Mutating a Minibinder Against a Tissierellia PPC Domain Protein

The target was a PPC domain-containing protein from Tissierellia, possibly one domain of the full protein.

Target sequence: MRYREYYDNVLVRIEKGEDVVEKLFELVEKLQLKNGSISGIGASDNITVGLYSVEKQEYTKKNFTGEMEITSILGNISTMNDKPYLHMHITFADENLNVHGGHLNEAIISATCEIIINKIDEKVDRFKDSETGLNLYDI

Starting minibinder: NELVEKAIRILIDNGYEDQLVFVRFKVMMRAAGLEGETSEELYDLFLENIAEFLADQGFISEEELEEIKQ

Predicted structure:
């Protein structure tokens, strides 16, 4: 992974064989980011997504392999109980250009992944909502 | 496994997501030299060590650790 900091932004290039979630988590900890937005595009050969069930309060997961175009990574950076909290969704096209997506669990990069982080200079926390079982922005 | 279920339940009740806690575990294991392991292999290792890992990283208390172990 390579990155460059600007005043309000971080440019990130995730390299072949690296996991987007793992590398962004590593970067968020290294830079002590406590609030911000994530956007990116790239290419992957192994993606795992989840879909949350409010009824079951759990994720169901699906894995995709083969050549895929990451058409969006969208997410945010926050904190919960003094620890980093990443929340990301992904959309991608398979080799037939059928579009899939969900809550991002893992995406192994096959060529490159280009990400911009917009930093927000004020911490935001999350709390667990008992009705949904989700960790919501505390705003 | 009952121990694993208890640990995950307490983790979630404390407001953490098990998926992000596993990502933290992966980052630490790769830094410790387990760079060639798959996510599945690291997940198995995570589950084998979950209670101690959660206590060590401050996700659960020492009392909660003892309760999980019975």
């Amino acid at each position: 992974m390579r990155y460059r900091e600007y005043y309000d932004n971080v440019l990130v290039r995730i390299e072949k064989g690296e996991d987007v979630v793992e590398k962004l988590f590593e970067l968020v900890e290294k830079l002590q980011l406590k609030n911000g937005s994530i956007s990116g595009i790239g290419a992957s050969d192994n993606i795992t997504v989840g879909l949350y069930s409010v009824e079951k309060q759990e994720y169901t997961k699906k894995n995709f392999t083969g050549e895929m175009e990451i058409t969006s990574i969208l997410g945010n950076i926050s904190t919960m109980n003094d620890k980093p909290y990443l929340h990301m969704h992904i959309t991608f096209a398979d080799e037939n250009l059928n579009v899939h997506g969900g809550h991002l669990n893992e995406a192994i990069i096959s060529a490159t992944c280009e990400i911009i982080i917009n930093k927000i200079d004020e911490k935001v926390d999350r709390f667990k909502d008992s009705e949904t079982g989700l960790n919501l922005y505390d705003i | 496994n009952e121990l694993v279920e208890k640990a995950i339940r307490i983790l979630i009740d404390n407001g953490y997501e098990d998926q992000l806690v596993f990502v933290r575990f992966k980052v630490m294991m790769r830094a410790a030299g387990l760079e060639g392991e798959t996510s599945e292999e690291l997940y198995d290792l995570f589950l084998e060590n979950i209670a101690e890992f959660l206590a060590d990283q401050g996700f659960i208390s020492e009392e909660e650790l003892e309760e999980i172990k019975q």

All structures and binding effects described here were predicted by computation rather than measured.

Round 1 combined Y16R, L20D and R24E, and the binder was expected to bind far less tightly. Originally, its Tyr16 lay against target Asn81, Leu20 against target Tyr85 and Leu86, and Arg24 against target Phe25 while forming a salt bridge with Glu29. The variant could not be placed reliably. Burying an aspartate and facing Glu29 with another acid were both plausible costs.

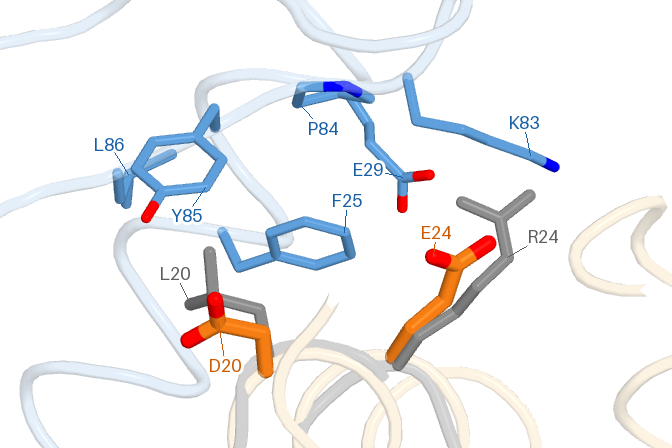
R24E and L20D near target Phe25, Glu29, Tyr85 and Leu86, with old side chains gray, new ones orange and target residues blue. Throughout, dashed lines are the polar contacts of just the one model drawn; some don't hold up in repeat predictions, and the text doesn't count them.

In round 2, the L20D and R24N variant showed far poorer predicted recognition than the starting design. Its binding position was again uncertain. Asparagine avoided the charge reversal at binder position 24 but could not form a salt bridge, and aspartate still replaced a hydrophobic contact.

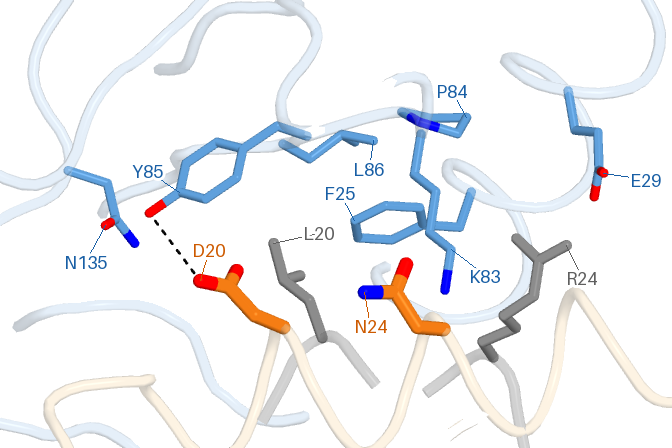
L20D and R24N near target Phe25, Glu29, Tyr85 and Leu86.

In round 3, F59Y shifted predicted binding favorably and was carried forward. Both rings rested against target Lys83, and binder Arg24 now lay near that like-charged lysine. Tyrosine adds a hydroxyl while keeping an aromatic face, but the contacts did not explain the gain.

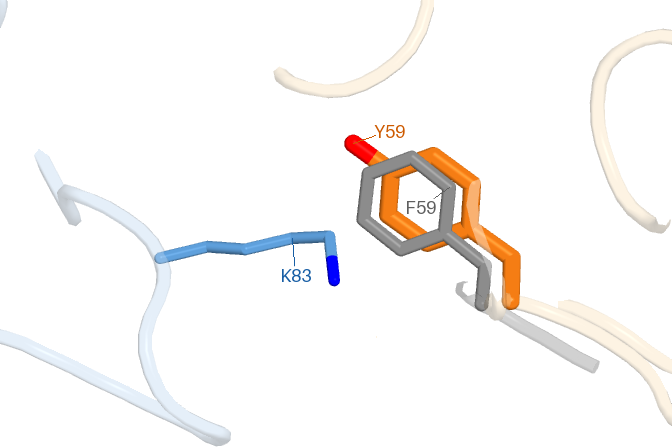
F59Y beside target Lys83.

With E17L and R24F in round 4, the binder was expected to bind much more weakly than the best design so far. Its Glu17 had packed against and hydrogen-bonded to target Tyr85. Neither hydrophobic replacement could supply the original polar interactions, although no dependable model of the complex emerged to show which loss mattered.

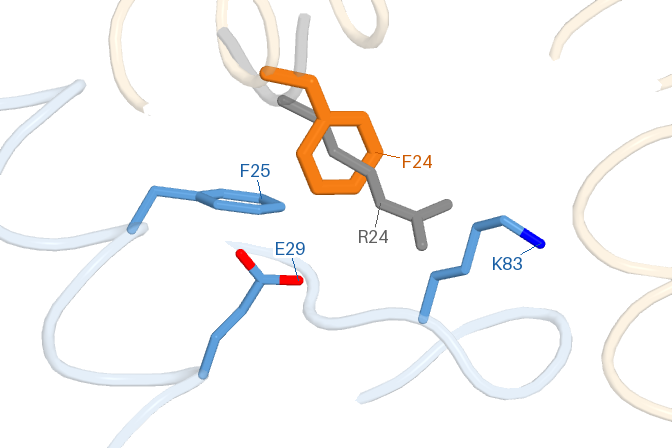
R24F near target Phe25, Glu29 and Lys83, with the variant overlaid on the earlier pose.

The round 5 variant, V23A with R24I, had far poorer predicted recognition and no well-defined binding mode. Binder Val23 had nestled against target Val21 and Phe25. Alanine probably filled that space less well, but the simultaneous loss of the binder's Arg24 prevented assigning the cause.

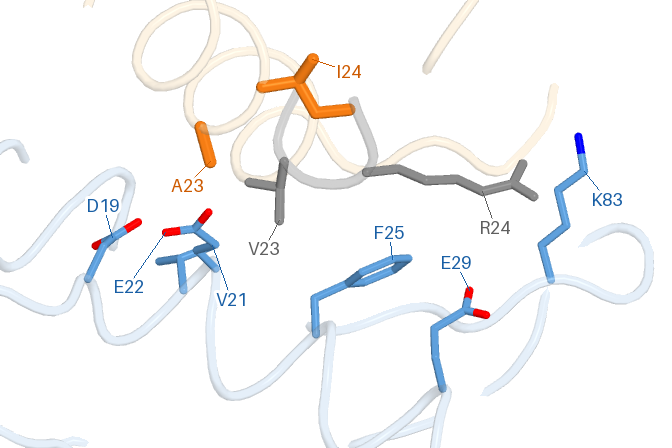
V23A and R24I near target Val21, Phe25 and Glu29.

In round 6, E17W alone shifted predicted binding sharply for the worse, leaving the binder's placement unresolved. Tryptophan may have been too bulky for the site beside target Tyr85 that glutamate had occupied.

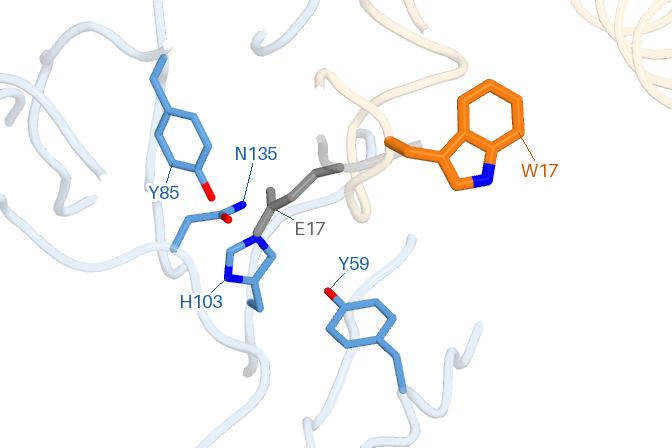
E17W near target Tyr85, His103 and Asn135.

With G15R, R24G and R30E in round 7, the binder was expected to bind far less tightly. Its Gly15 had grazed target Met80, Lys128 and Asn135, and its Arg30 had formed a salt bridge with target Glu22. No reliable arrangement was found. Crowding in the loop, a helix loosened by glycine and repulsion from Glu22 could each have contributed.

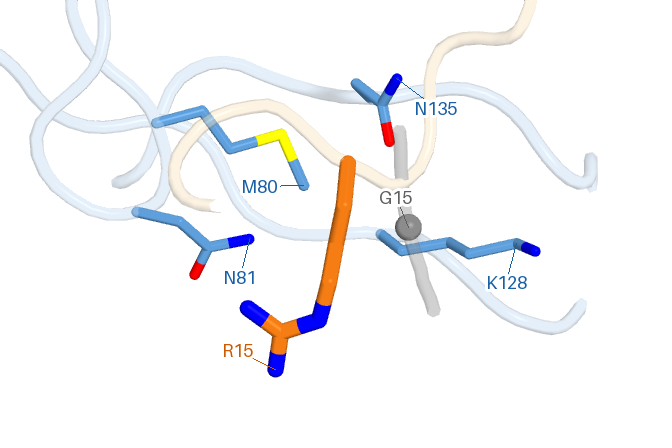
G15R near target Met80, Asn81, Lys128 and Asn135, with the variant superimposed on the earlier pose.

In round 8, the R24H variant showed much poorer predicted recognition and could not be positioned with confidence. Histidine is shorter than arginine and usually neutral. The result suggested that, in this sequence context, the binder depended on its salt bridge to target Glu29.

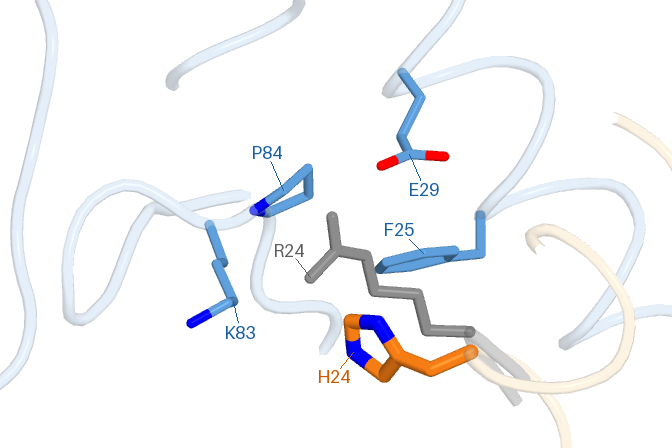
R24H near target Phe25, Glu29 and Lys83.

In round 9, I12K, N14K and A51P together shifted predicted binding favorably, and all were kept. Binder position 12 retained its backbone hydrogen bond to target Lys128. Where Asn14 had only brushed target Asn81, Lys14 bonded to it through the backbone, and binder Gly15 gained a backbone bond to target Asn135. Position 51 made no lasting contact before or after. The loop may have become better seated, but no single mutation could be credited.

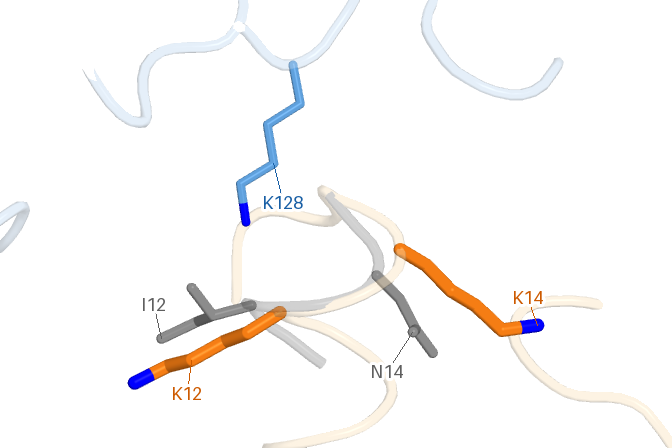
N14K and I12K with target Lys128.

With E17L in round 10, the binder was expected to bind about as tightly as before, and the mutation was not kept. Leucine gave up glutamate's hydrogen bonds to target Tyr85 and Asn135 but still leaned on Tyr85. Packing apparently sufficed in this background.

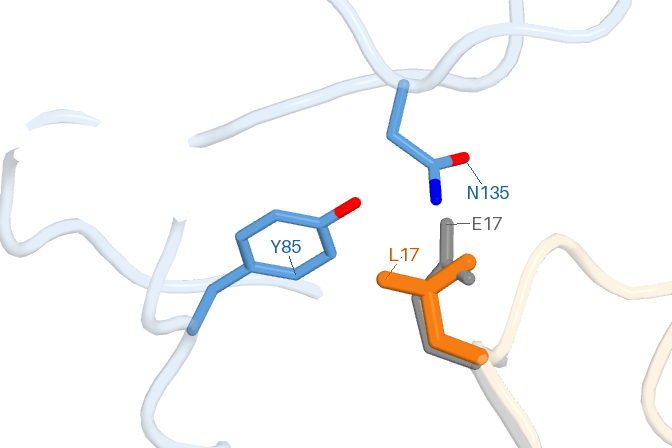
E17L beside target Tyr85 and Asn135.

The round 11 variant, carrying Y16E, E17Y and S39I, had far poorer predicted recognition. Binder Tyr16 had rested on target Asn81 and Lys83, and binder Ser39 had hydrogen-bonded to target Glu106. The mutations removed that ring and that hydroxyl and added bulk at position 17. Without a trustworthy model, their effects could not be separated.

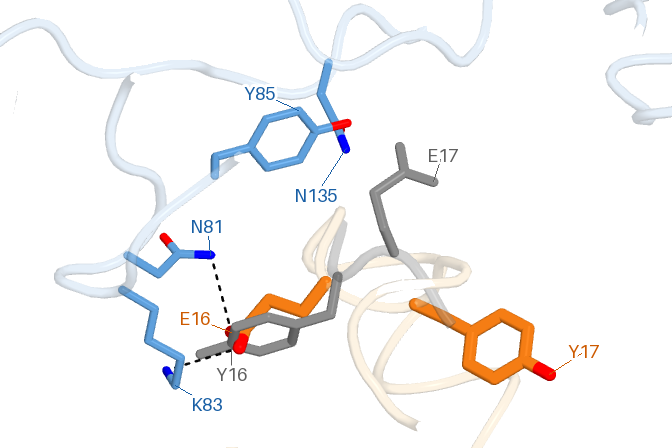
Y16E and E17Y near target Asn81, Lys83, Tyr85 and Asn135.

In round 12, L20F shifted predicted binding strongly in the unfavorable direction. Leucine had contacted target Phe25 and Tyr85, whereas phenylalanine contacted Tyr85 and Leu86, and binder Val27 lost its packing against target Glu22. The larger ring probably displaced the binder's second helix, suggesting that shape mattered here as well as hydrophobicity.

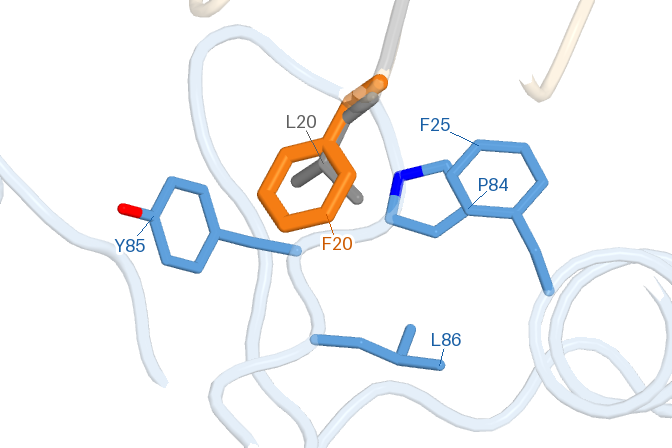
L20F among target Phe25, Pro84, Tyr85 and Leu86.

With Y16M and R24Q in round 13, the binder was expected to bind far more weakly, and its placement was uncertain. Methionine lacked the flat ring that had met target Asn81 and Lys83, and glutamine lacked the charge that had paired with target Glu29. Either loss might have been responsible.

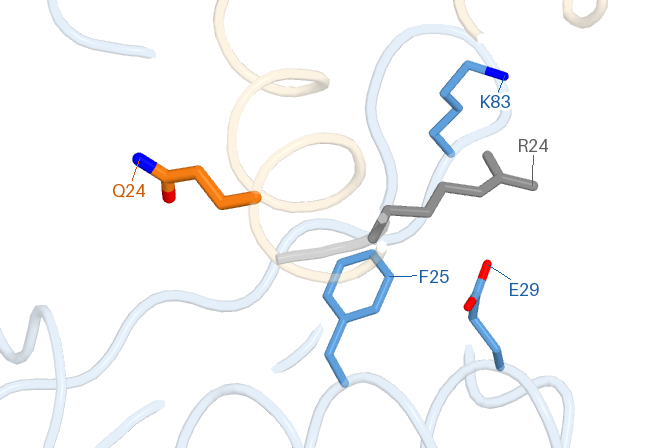
R24Q near target Phe25, Glu29 and Lys83, with the variant overlaid on the earlier pose.

In round 14, the Q19F variant roughly equaled the best design so far in predicted recognition and was set aside. Glutamine had hydrogen-bonded to target His103 and the backbone of Leu104 and Asn105; phenylalanine instead packed against target Val21 and Asn105. Nearby, binder Asp13, Tyr16 and Glu17 gained hydrogen bonds to target Lys128, Asn81 and His103, respectively. Tyr16 lost its packing on Lys83, and Glu17 lost its packing on Tyr85 and its bond to Asn135. Gains and losses appeared to cancel.

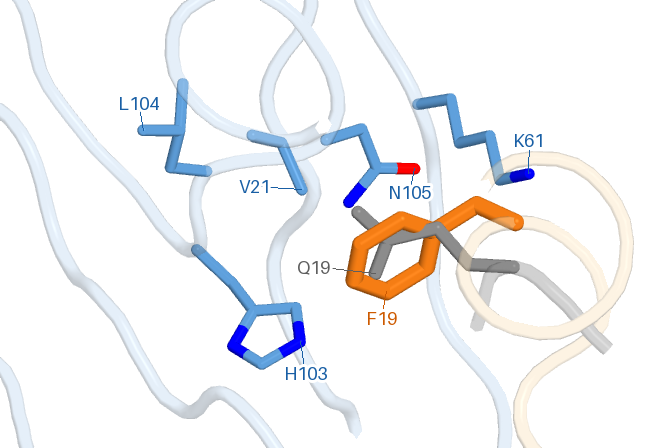
Q19F near target Val21, His103, Leu104 and Asn105.

In round 15, K12E, Q19A and L20M shifted predicted binding far downward, leaving no convincing complex. Binder Lys12 had bonded through its backbone, so glutamate need not have broken that contact. Alanine, however, offered neither glutamine's hydrogen bonds nor much packing surface, and methionine may have fitted less well against target Phe25 and Tyr85.

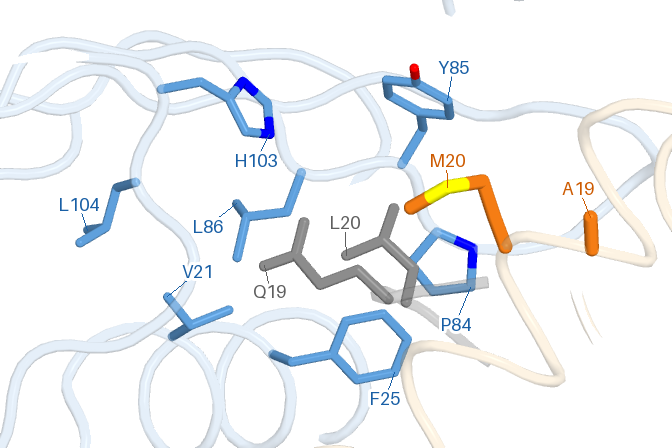
Q19A and L20M near target Val21, Phe25, Tyr85 and His103, with the variant superimposed on the earlier pose.

With R30S in round 16, the binder was expected to bind far less tightly. Arginine had both packed against target Glu22 and formed a salt bridge with it, while serine scarcely reached it. Binder Arg24 moved away from the like charge of target Lys83, but this evidently did not compensate.

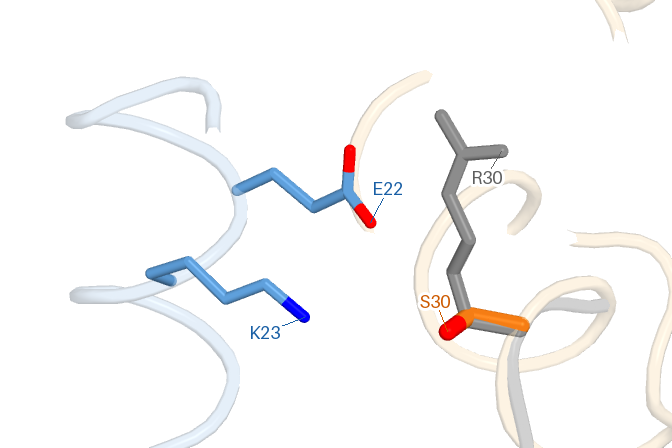
R30S near target Glu22 and Lys23.

In round 17, the Q19D and R24H variant showed improved predicted recognition and became the best design so far. Binder Asp19 traded glutamine's bonds to target His103 and Leu104 for a salt bridge with Lys61, while still hydrogen-bonding to Asn105. Binder His24 stayed against target Phe25, shedding both the Glu29 salt bridge and the proximity to Lys83, and binder Val27 gained packing on Phe25. R24H had fared very badly in round 8, so the new salt bridge, the round 9 mutations or both may have made Arg24 dispensable.

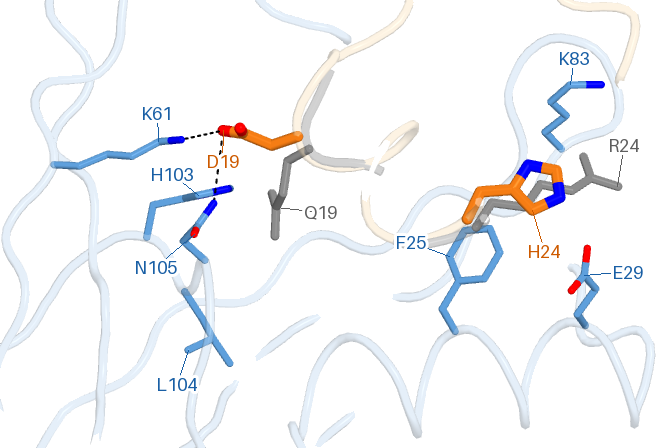
Q19D and R24H near target Phe25, Glu29, Lys61 and Asn105.

In round 18, K6R and I10L left predicted binding about where it was and were not retained. Both were conservative substitutions in the binder's first helix, and neither position contacted the target consistently before or after.

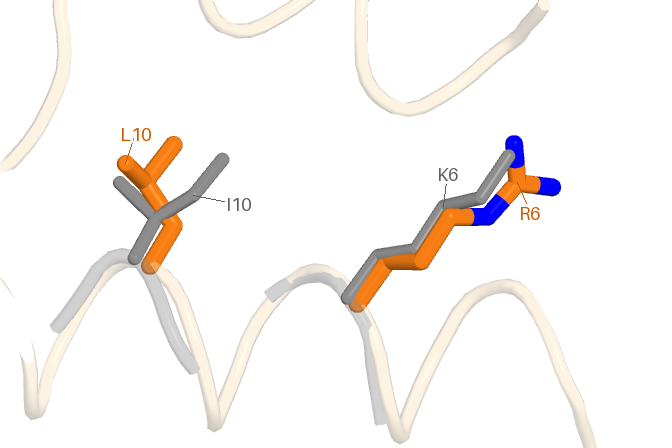
K6R and I10L, with no target residue close enough to be drawn.

With E17F, D19Y and R30H in round 19, the binder was expected to bind less tightly. Its Phe17 left target Tyr85 and Asn135 for target Tyr59. Its Tyr19 hydrogen-bonded to target His103 and packed on His103 and Asn105, while binder Asp18 took over the salt bridge to Lys61. Binder His30 made only a hydrogen bond to target Glu22. New packing by binder Tyr16 on target Met80 and Val23 on Glu22 apparently did not offset the losses.

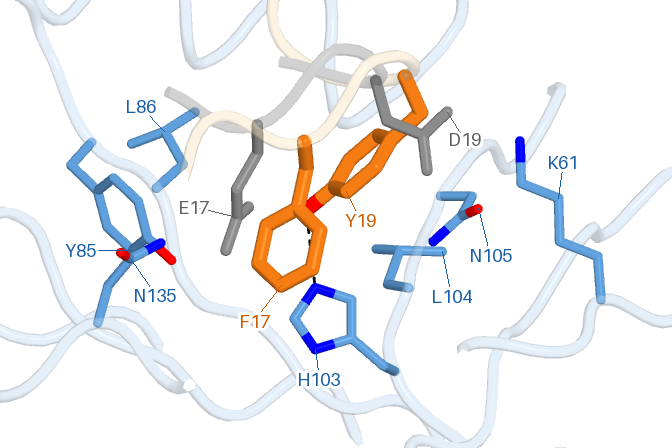
D19Y and E17F near target Lys61, Tyr85, His103 and Asn105.

The best design overall came from round 17 and carried I12K, N14K, Q19D, R24H, A51P and F59Y. It was predicted to bind far better than the starting design, with a confidently modelled interface.

Final minibinder: NELVEKAIRILKDKGYEDDLVFVHFKVMMRAAGLEGETSEELYDLFLENIPEFLADQGYISEEELEEIKQ

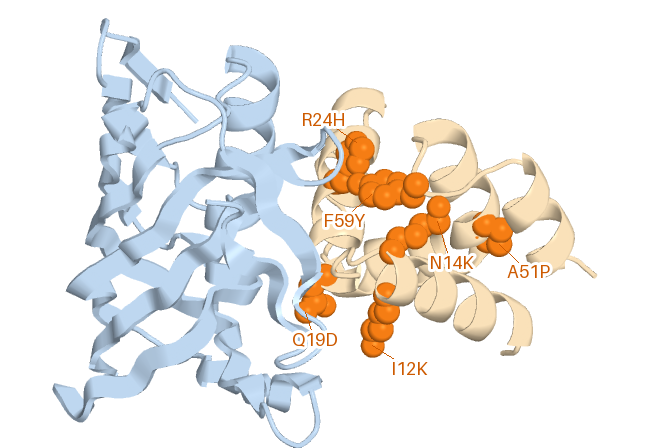
The final complex, with the target pale blue, the binder pale orange and side chains that differ from the start as orange spheres.

For this target, the predictions favored a binder helix presenting modest hydrophobic side chains, Leu20, Val23 and Val27, to the surface around target Val21, Phe25 and Tyr85. Charged partners bordered this patch: binder Arg30 for target Glu22, binder Asp19 for target Lys61, and the untested binder Lys26 for target Asp19 and Glu106, with binder Ser39 also bonding to Glu106. Position 24 covered target Phe25, with histidine succeeding only alongside Asp19 and the round 9 mutations.

The favored binder loop offered backbone hydrogen bonds from positions 12 and 15 to target Lys128 and Asn135, Tyr16 against target Asn81, and glutamate or leucine at position 17 against target Tyr85. Binder position 59 preferred tyrosine to phenylalanine beside target Lys83. The clearest changes to avoid were tryptophan at binder position 17, phenylalanine at 20, serine at 30, and removing Arg24 without support elsewhere in the interface.